Designing a minibinder against an HNH endonuclease

The target is an HNH endonuclease, or possibly one domain of it.

Target sequence: MARPSGPKTRNSGQWSESKFNSFIRNQLRGATRKWGPISQVKKEANISRGNYKCAGCGEIVPPTIKVGRKRMNNVFVDHIEPIVDPKVGFTSFDDYIDRMFCEKDNLQLLCGPCHDVKSMQERQTAKERRQGEKDGS

The starting design is a 64-residue minibinder with this sequence: QDDDDDEEENKEYIEFFKNLLARLYKIIIYFKKNGPDTKTIEDLEKVYQAVFRLFRRFLARKLQ

Structure prediction before any mutation:
């Protein structure tokens, strides 16, 4: 569940700072799906129809899997160095955009489980960074 | 000299950046017309310029 927004001081009183930042980031993330190197990396990881090589575990995986009664996407093009460095946090839109629209050598195909593990590690690193900033030690 | 696949790929990248910049410009114009919010406009212009700088870097690499 998302954290409550702060005071609504943007967009004629309709948006908080958090809402505005989310709007901008969502516009840029939406564009990422059309970024050519992402399609190229996915295509290069495709060994044969329905068979993708995961850069995380090395296994050949299908592009979807059943999770309960639903079929879910199982291949993700992942930024090796993430769009926001979890050790540093958000710095500027220049850095954010440079990292988001990166060269192919900073992209990899991961299966769902490897993507989840990497994402959890990044979130934990970011949490520890934020905690250290508050505690000073 | 140039590969036809490379030419088509470059056109796709150029179209990508043009479309993204156009969308950002429309957003900036919206906020300029719909109430003065200097910080919001400044931040949107920073995003626009960051994308434009990246586009210029892509074009420079293409010309090598």
């Amino acid at each position: 569940m998302a954290r409550p927004s702060g005071p609504k001081t943007r967009n004629s009183g309709q948006w908080s700072e958090s809402k505005f930042n989310s709007f901008i980031r969502n516009q840029l993330r939406g564009a990422t799906r059309k970024w050519g190197p992402i399609s190229q990396v996915k295509k290069e990881a495709n060994i044969s129809r329905g068979n993708y090589k995961c850069a995380g575990c090395g296994e050949i995986v299908p592009p979807t899997i059943k999770v309960g009664r639903k079929r879910m996407n199982n291949v993700f093009v992942d930024h090796i160095e993430p769009i926001v460095d979890p050790k540093v946090g958000f710095t500027s839109f220049d850095d954010y955009i440079d990292r988001m629209f990166c060269e192919k050598d900073n992209l990899q195909l991961l299966c769902g489980p490897c993507h989840d593990v990497k994402s959890m590690q990044e979130r934990q690193t970011a949490k520890e960074r934020r905690q250290g900033e508050k505690d000073g030690s | 000299q140039d590969d036809d696949d490379d030419e088509e790929e470059n056109k796709e990248y150029i179209e990508f950046f043009k479309n993204l910049l156009a969308r950002l410009y429309k957003i900036i114009i919206y906020f300029k017309k719909n109430g003065p919010d200097t910080k919001t406009i400044e931040d949107l212009e920073k995003v626009y310029q960051a994308v434009f700088r990246l586009f210029r870097r892509f074009l420079a690499r293409k010309l090598q």

The site is mostly helical. On the target, F20, F23, I24, L28, A31, F93 and I97 form a nonpolar surface, extended by W15, W35 and F101 from the loops. Its polar residues include R10, N11, S12 and E17, along with an acidic group of D94, D98 and E103. The binder meets this surface with two helices joined by a short loop.

All structures and binding outcomes here are computed, and nothing has been measured. Each step makes one substitution in the best design so far and is compared with that design.

Step 1. A50F replaces a small alanine in the binder's second helix, which rests against target D94 and I97. Binding with A50F is predicted to worsen sharply. The variant cannot be placed on the target with confidence, so there are no reliable new contacts to interpret and the cause stays open. The starting design is retained.

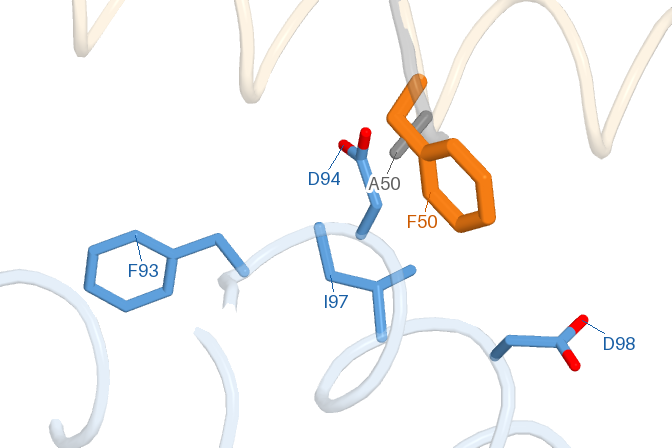
A50F near target F93, D94, I97 and D98, with the old side chain in gray, the new one in orange and target residues in blue. Here and below, any dashes link polar atoms that lie close in one sampled model; a bond that most other predictions lack is treated as absent in the text.

Step 2. G35A adds a methyl group in the binder's loop, where the glycine has no lasting contact with the target. The predicted outcome is a gain in binding. The alanine touches target N11, and binder K39 gains a salt bridge with target E17. Alanine allows fewer backbone conformations than glycine, so it may steady the loop as well as adding contact surface. G35A is carried forward.

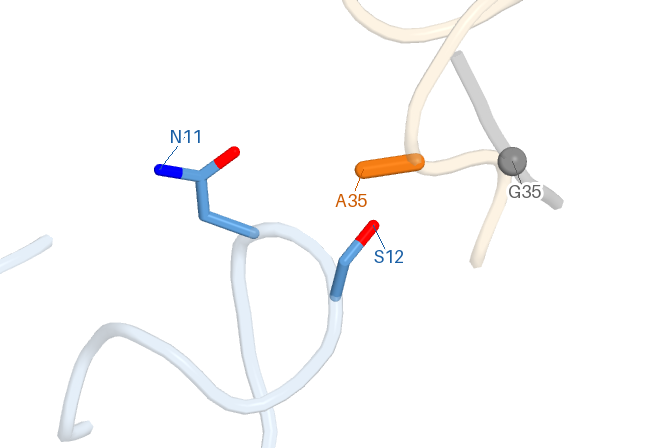
G35A with target N11 and S12.

Step 3. A50Y returns to binder A50, which now lies against target F93, D94 and I97. On this prediction, A50Y would make binding no different. The tyrosine touches the same residues, while binder V47 loses contact with target L28. A large ring can evidently fit here, so size alone does not explain step 1. The tyrosine's hydroxyl or the presence of G35A could account for the difference. A50 stays.

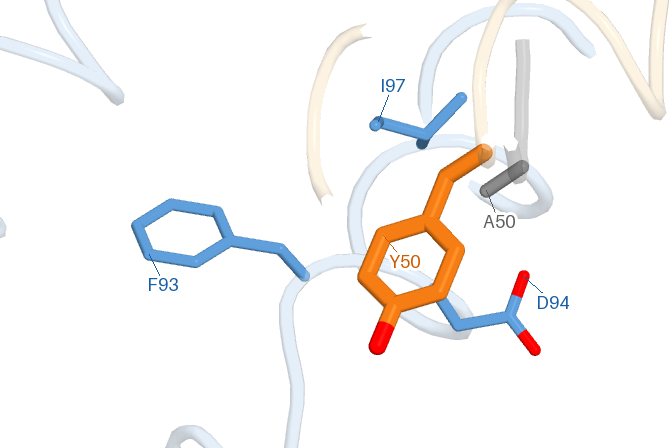
A50Y with target F93, D94 and I97.

Step 4. A35S puts a hydroxyl on the binder's loop alanine, which touches target N11. Carrying A35S, the modelled complex appears as stable as the best design so far. The serine keeps that contact and hydrogen bonds to the backbone of target S12, and binder R23 gains a hydrogen bond to target Q27. These bonds may do little more than replace bonds to water. Alanine is kept.

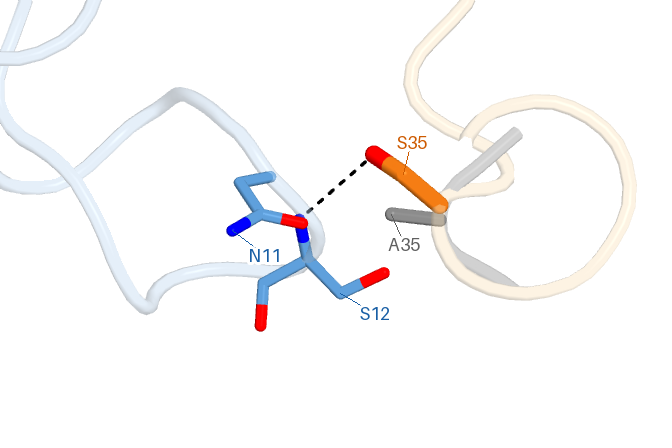
A35S with target N11 and S12.

Step 5. L54I changes a leucine in the binder's second helix that sits against target I97 and F101. Predicted binding with L54I worsens. The isoleucine keeps both partners and reaches target W35, but the first helix loses contacts: binder Y13 with target P37, binder F16 with target W35, and binder L20 with target F101. Branching next to the backbone probably disturbs the neighboring packing, and new polar contacts from binder R23 and R53 do not make up for it. Leucine stays.

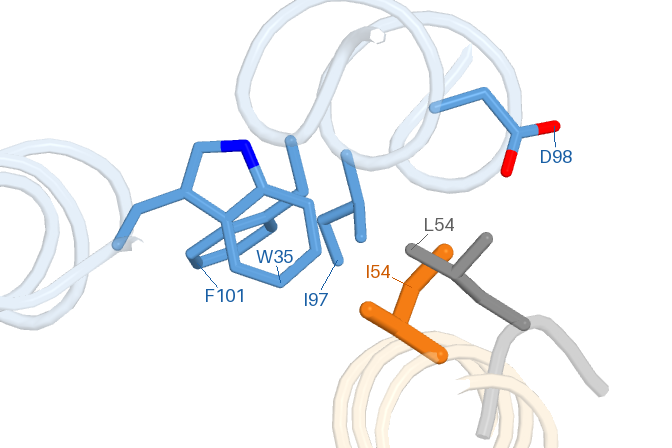
L54I with target W35, I97, D98 and F101.

Step 6. R57L removes an arginine in the binder's second helix that forms a salt bridge with target D98. The computed outcome is a loss of binding. The leucine finds no stable partner on the target. Binder R53 pairs with D98 instead, yet binding is still expected to suffer, which suggests that R57 is better placed to serve this acidic patch. R57 is retained.

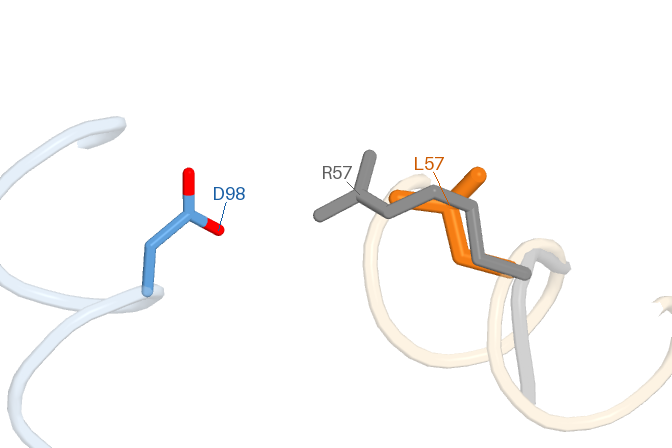
R57L with target D98.

Step 7. K46E reverses the charge of a lysine in the binder's second helix that leans on target F93. On this prediction, K46E would make binding stronger. The contacts do not explain why: the glutamate sits near the like charge of target D94, binder K39 loses its salt bridge with target E17, and binder A50 no longer touches target I97. An effect within the binder's own lysine- and arginine-rich helix is possible, but unproven. K46E joins G35A in the best design so far.

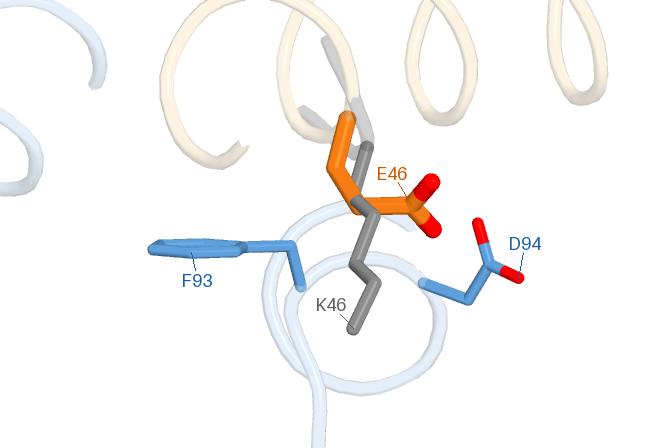
K46E with target F93 and D94.

Step 8. Y13Q replaces a tyrosine in the binder's first helix that lies against target W35 and P37. Carrying Y13Q, the modelled complex appears less stable than the best design so far. The glutamine still touches W35 but not P37. One possible cost is holding a polar amide against the tryptophan without a hydrogen bond to the target in return. The substitution is dropped.

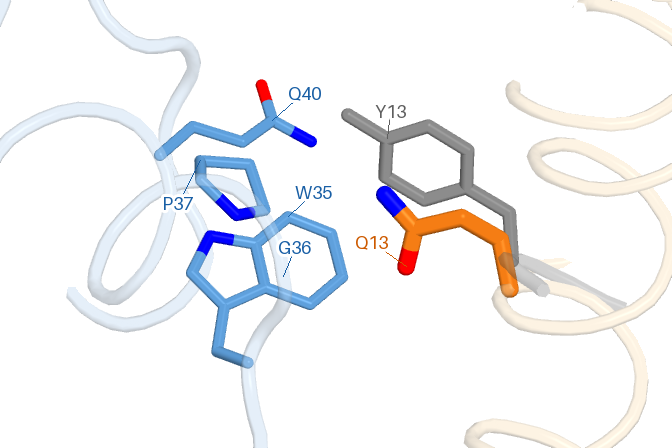
Y13Q with target W35, G36, P37 and Q40.

Step 9. V51Y enlarges a valine in the binder's second helix that contacts target I97. Binding with V51Y is expected to worsen greatly. The tyrosine reaches target F101 as well as I97, but binder L20 loses F101 and binder Y13 loses target W35. The hydrogen bond from the backbone of binder N34 to target S12 also goes. The ring likely crowds a space that valine already fills, displacing the first helix. V51 stays.

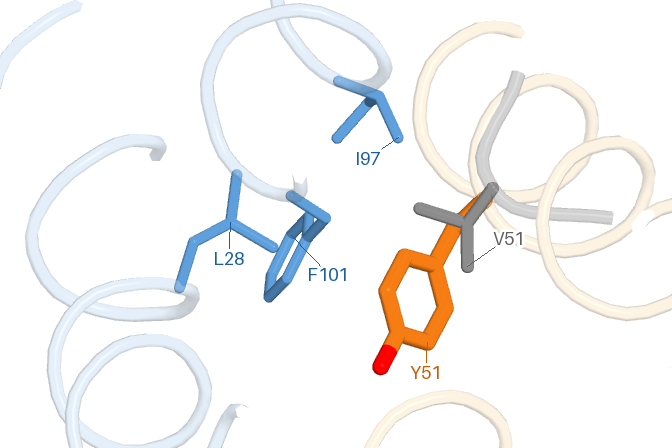
V51Y with target L28, I97 and F101.

Step 10. F16W alters a phenylalanine in the binder's first helix that nestles among target A31, K34, W35 and F101. The predicted outcome is a large loss of binding. The tryptophan keeps these neighbors and hydrogen bonds to the backbone of target A31, and binder E9 gains a hydrogen bond to target Q40. Farther away, binder N34 loses its bond to target S12 and binder A50 parts from target F93. The larger ring may fit only by shifting the whole binder. Phenylalanine is kept.

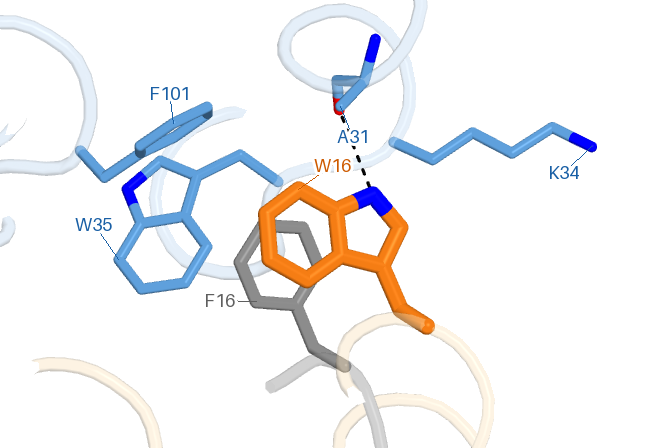
F16W with target A31, K34, W35 and F101.

Step 11. F17V shortens the next residue in the binder's first helix, whose ring rests on target W35. On this prediction, F17V would make binding much weaker. The valine makes no lasting target contact, and the bond between binder N34 and target S12 is lost, although binder L20 gains contact with target L28. Aromatic packing against W35 is probably important, and valine's poorer fit in a helix may add to the cost. F17 is retained.

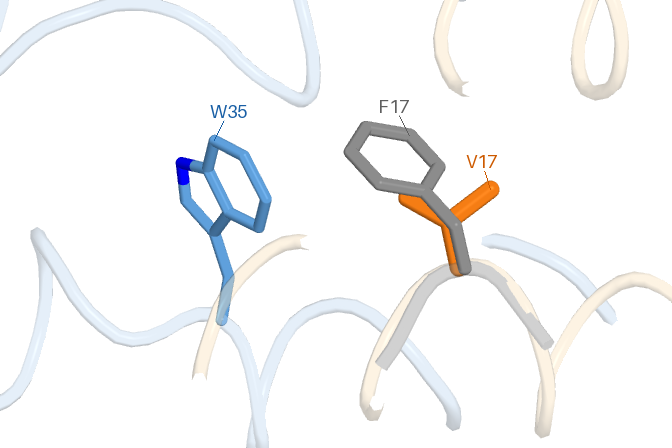
F17V with target W35.

Step 12. L54Y puts an aromatic ring in place of binder L54, which contacts target I97 and F101. Carrying L54Y, the modelled complex appears less stable than the best design so far. The tyrosine keeps both contacts, touches target D98 and hydrogen bonds to the backbone of target F101. Added contacts do not account for a loss, though a rigid ring may suit this space less well than leucine, as the isoleucine seems to. Leucine again stays.

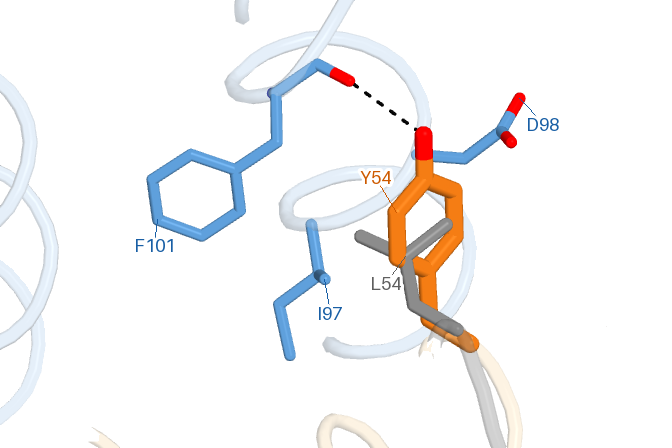
L54Y with target I97, D98 and F101.

Step 13. T40S removes a methyl group near the start of the binder's second helix, where the threonine hydrogen bonds to target R10 and touches target F20. Predicted binding with T40S improves. The serine preserves both interactions, and binder F31 now reaches target F20 too. Losing the methyl plausibly lets these aromatic rings settle together while the useful hydroxyl remains. T40S is carried forward alongside G35A and K46E.

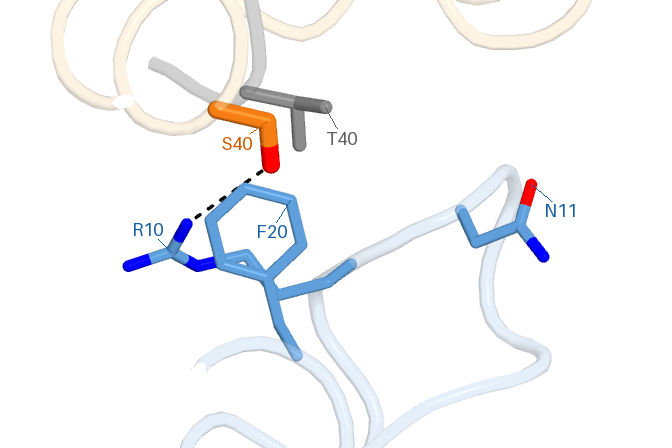
T40S with target R10, N11 and F20.

Step 14. Y13A strips the ring from binder Y13, which lies against target W35 and P37. The computed outcome is no real change in binding. The alanine has no persistent target contact, while binder E9 comes to touch target Q40. The ring therefore seems dispensable in this design. The loss in step 8 may reflect a penalty specific to glutamine, although that variant also lacked T40S. With no gain from the change, Y13 stays.

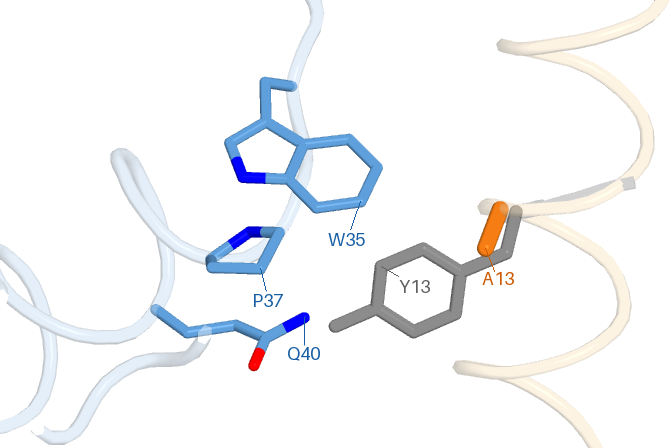
Y13A with target W35, P37 and Q40.

Step 15. L54K introduces a positive charge at binder L54, beside target I97 and F101. On this prediction, L54K would make binding no different. The lysine keeps both contacts, forms a salt bridge with target D98 and hydrogen bonds to the backbone of target F101. Its flexible chain probably stands in for leucine in a way that isoleucine and tyrosine cannot, with the new polar bonds offsetting the cost of partly burying a charge. L54 is retained.

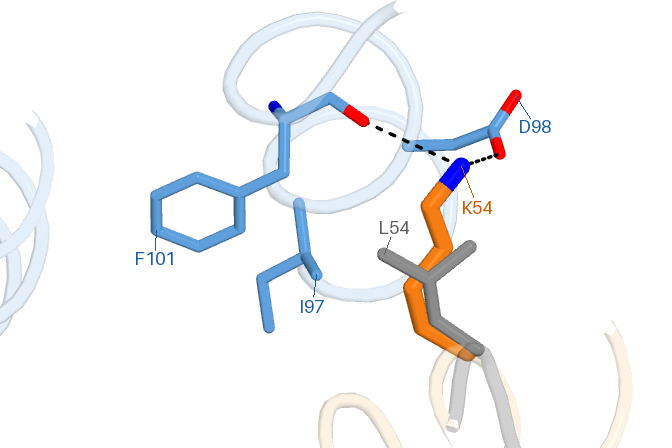
L54K with target I97, D98 and F101.

Step 16. D6K reverses a charge in the acidic start of the binder's first helix, where the aspartate has no regular contact with the target. Carrying D6K, the modelled complex appears as stable as the best design so far. The lysine also stays clear of the target, and the only new contact is between binder L20 and target L28. This position is probably too remote for its charge to matter much. D6K is not adopted.

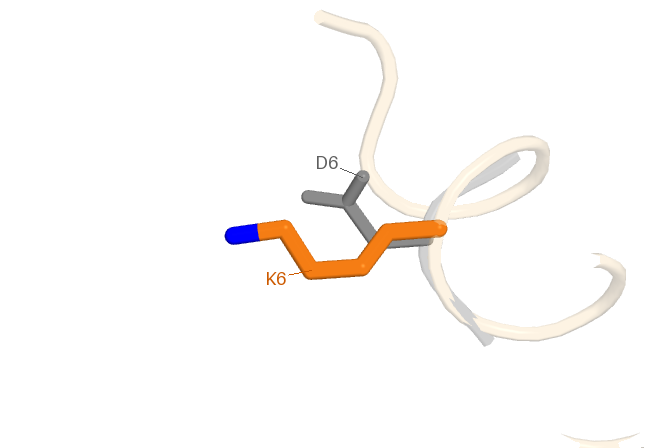
D6K, with no target residue close enough to be drawn.

Step 17. F16S places a small polar side chain at binder F16, whose ring is surrounded by target A31, K34, W35 and F101. Binding with F16S is predicted to worsen sharply. The serine only grazes target G30, A31 and K34. Binder Y13, L20 and V47 lose their contacts with target P37, F101 and L28 respectively, and new contacts elsewhere do not compensate. Taken with step 10, this suggests a pocket that serine leaves empty and tryptophan overfills. F16 stays.

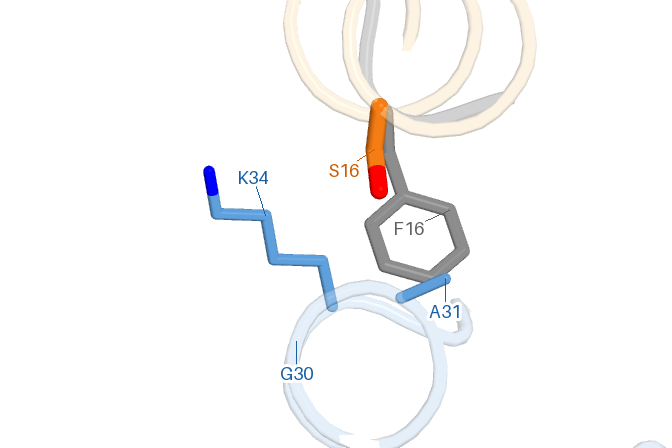
F16S with target G30, A31 and K34, showing the old binder laid onto the new pose.

The best design overall comes from step 13 and carries G35A, T40S and K46E. It is predicted to bind far better than the starting design, and its interface is modelled with confidence.

Final sequence: QDDDDDEEENKEYIEFFKNLLARLYKIIIYFKKNAPDTKSIEDLEEVYQAVFRLFRRFLARKLQ

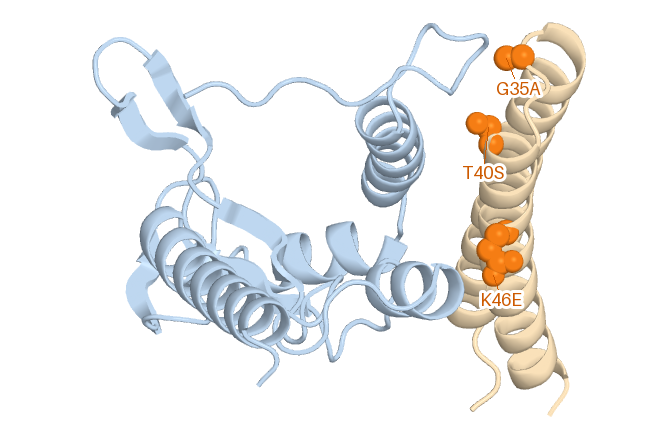
The final complex, with the target in pale blue, the binder in pale orange and the side chains that differ from the start as orange spheres.

The predictions favor a closely fitted nonpolar core for this target. It wants phenylalanine at binder position 16, in the pocket of target A31, K34, W35 and F101, and an aromatic ring at binder position 17 against target W35. Beside target I97 and F101, the preferred binder residues are a compact valine at 51 and leucine or lysine at 54. Binder L20, I27, F31, L44 and V47 complete the modelled core, though none is tested by substitution.

At the edges, the predictions favor alanine or serine at binder position 35 near target N11, serine at binder position 40 between target R10 and F20, and arginine at binder position 57 opposite target D98. Glutamate is favored over lysine at binder position 46, for reasons the contacts leave unclear. There is more freedom at binder position 6, and tyrosine or alanine serves at both 13 and 50.

The binder substitutions to avoid, on these predictions, are a much smaller or larger residue at 16, valine at 17, a bulky ring at 51, isoleucine or tyrosine at 54, and an uncharged leucine at 57. Glutamine at 13 and phenylalanine at 50 also fare poorly in the designs where they are tried. Extra hydrogen bonds alone bring no predicted gain in these steps, whereas small changes that leave the core intact can.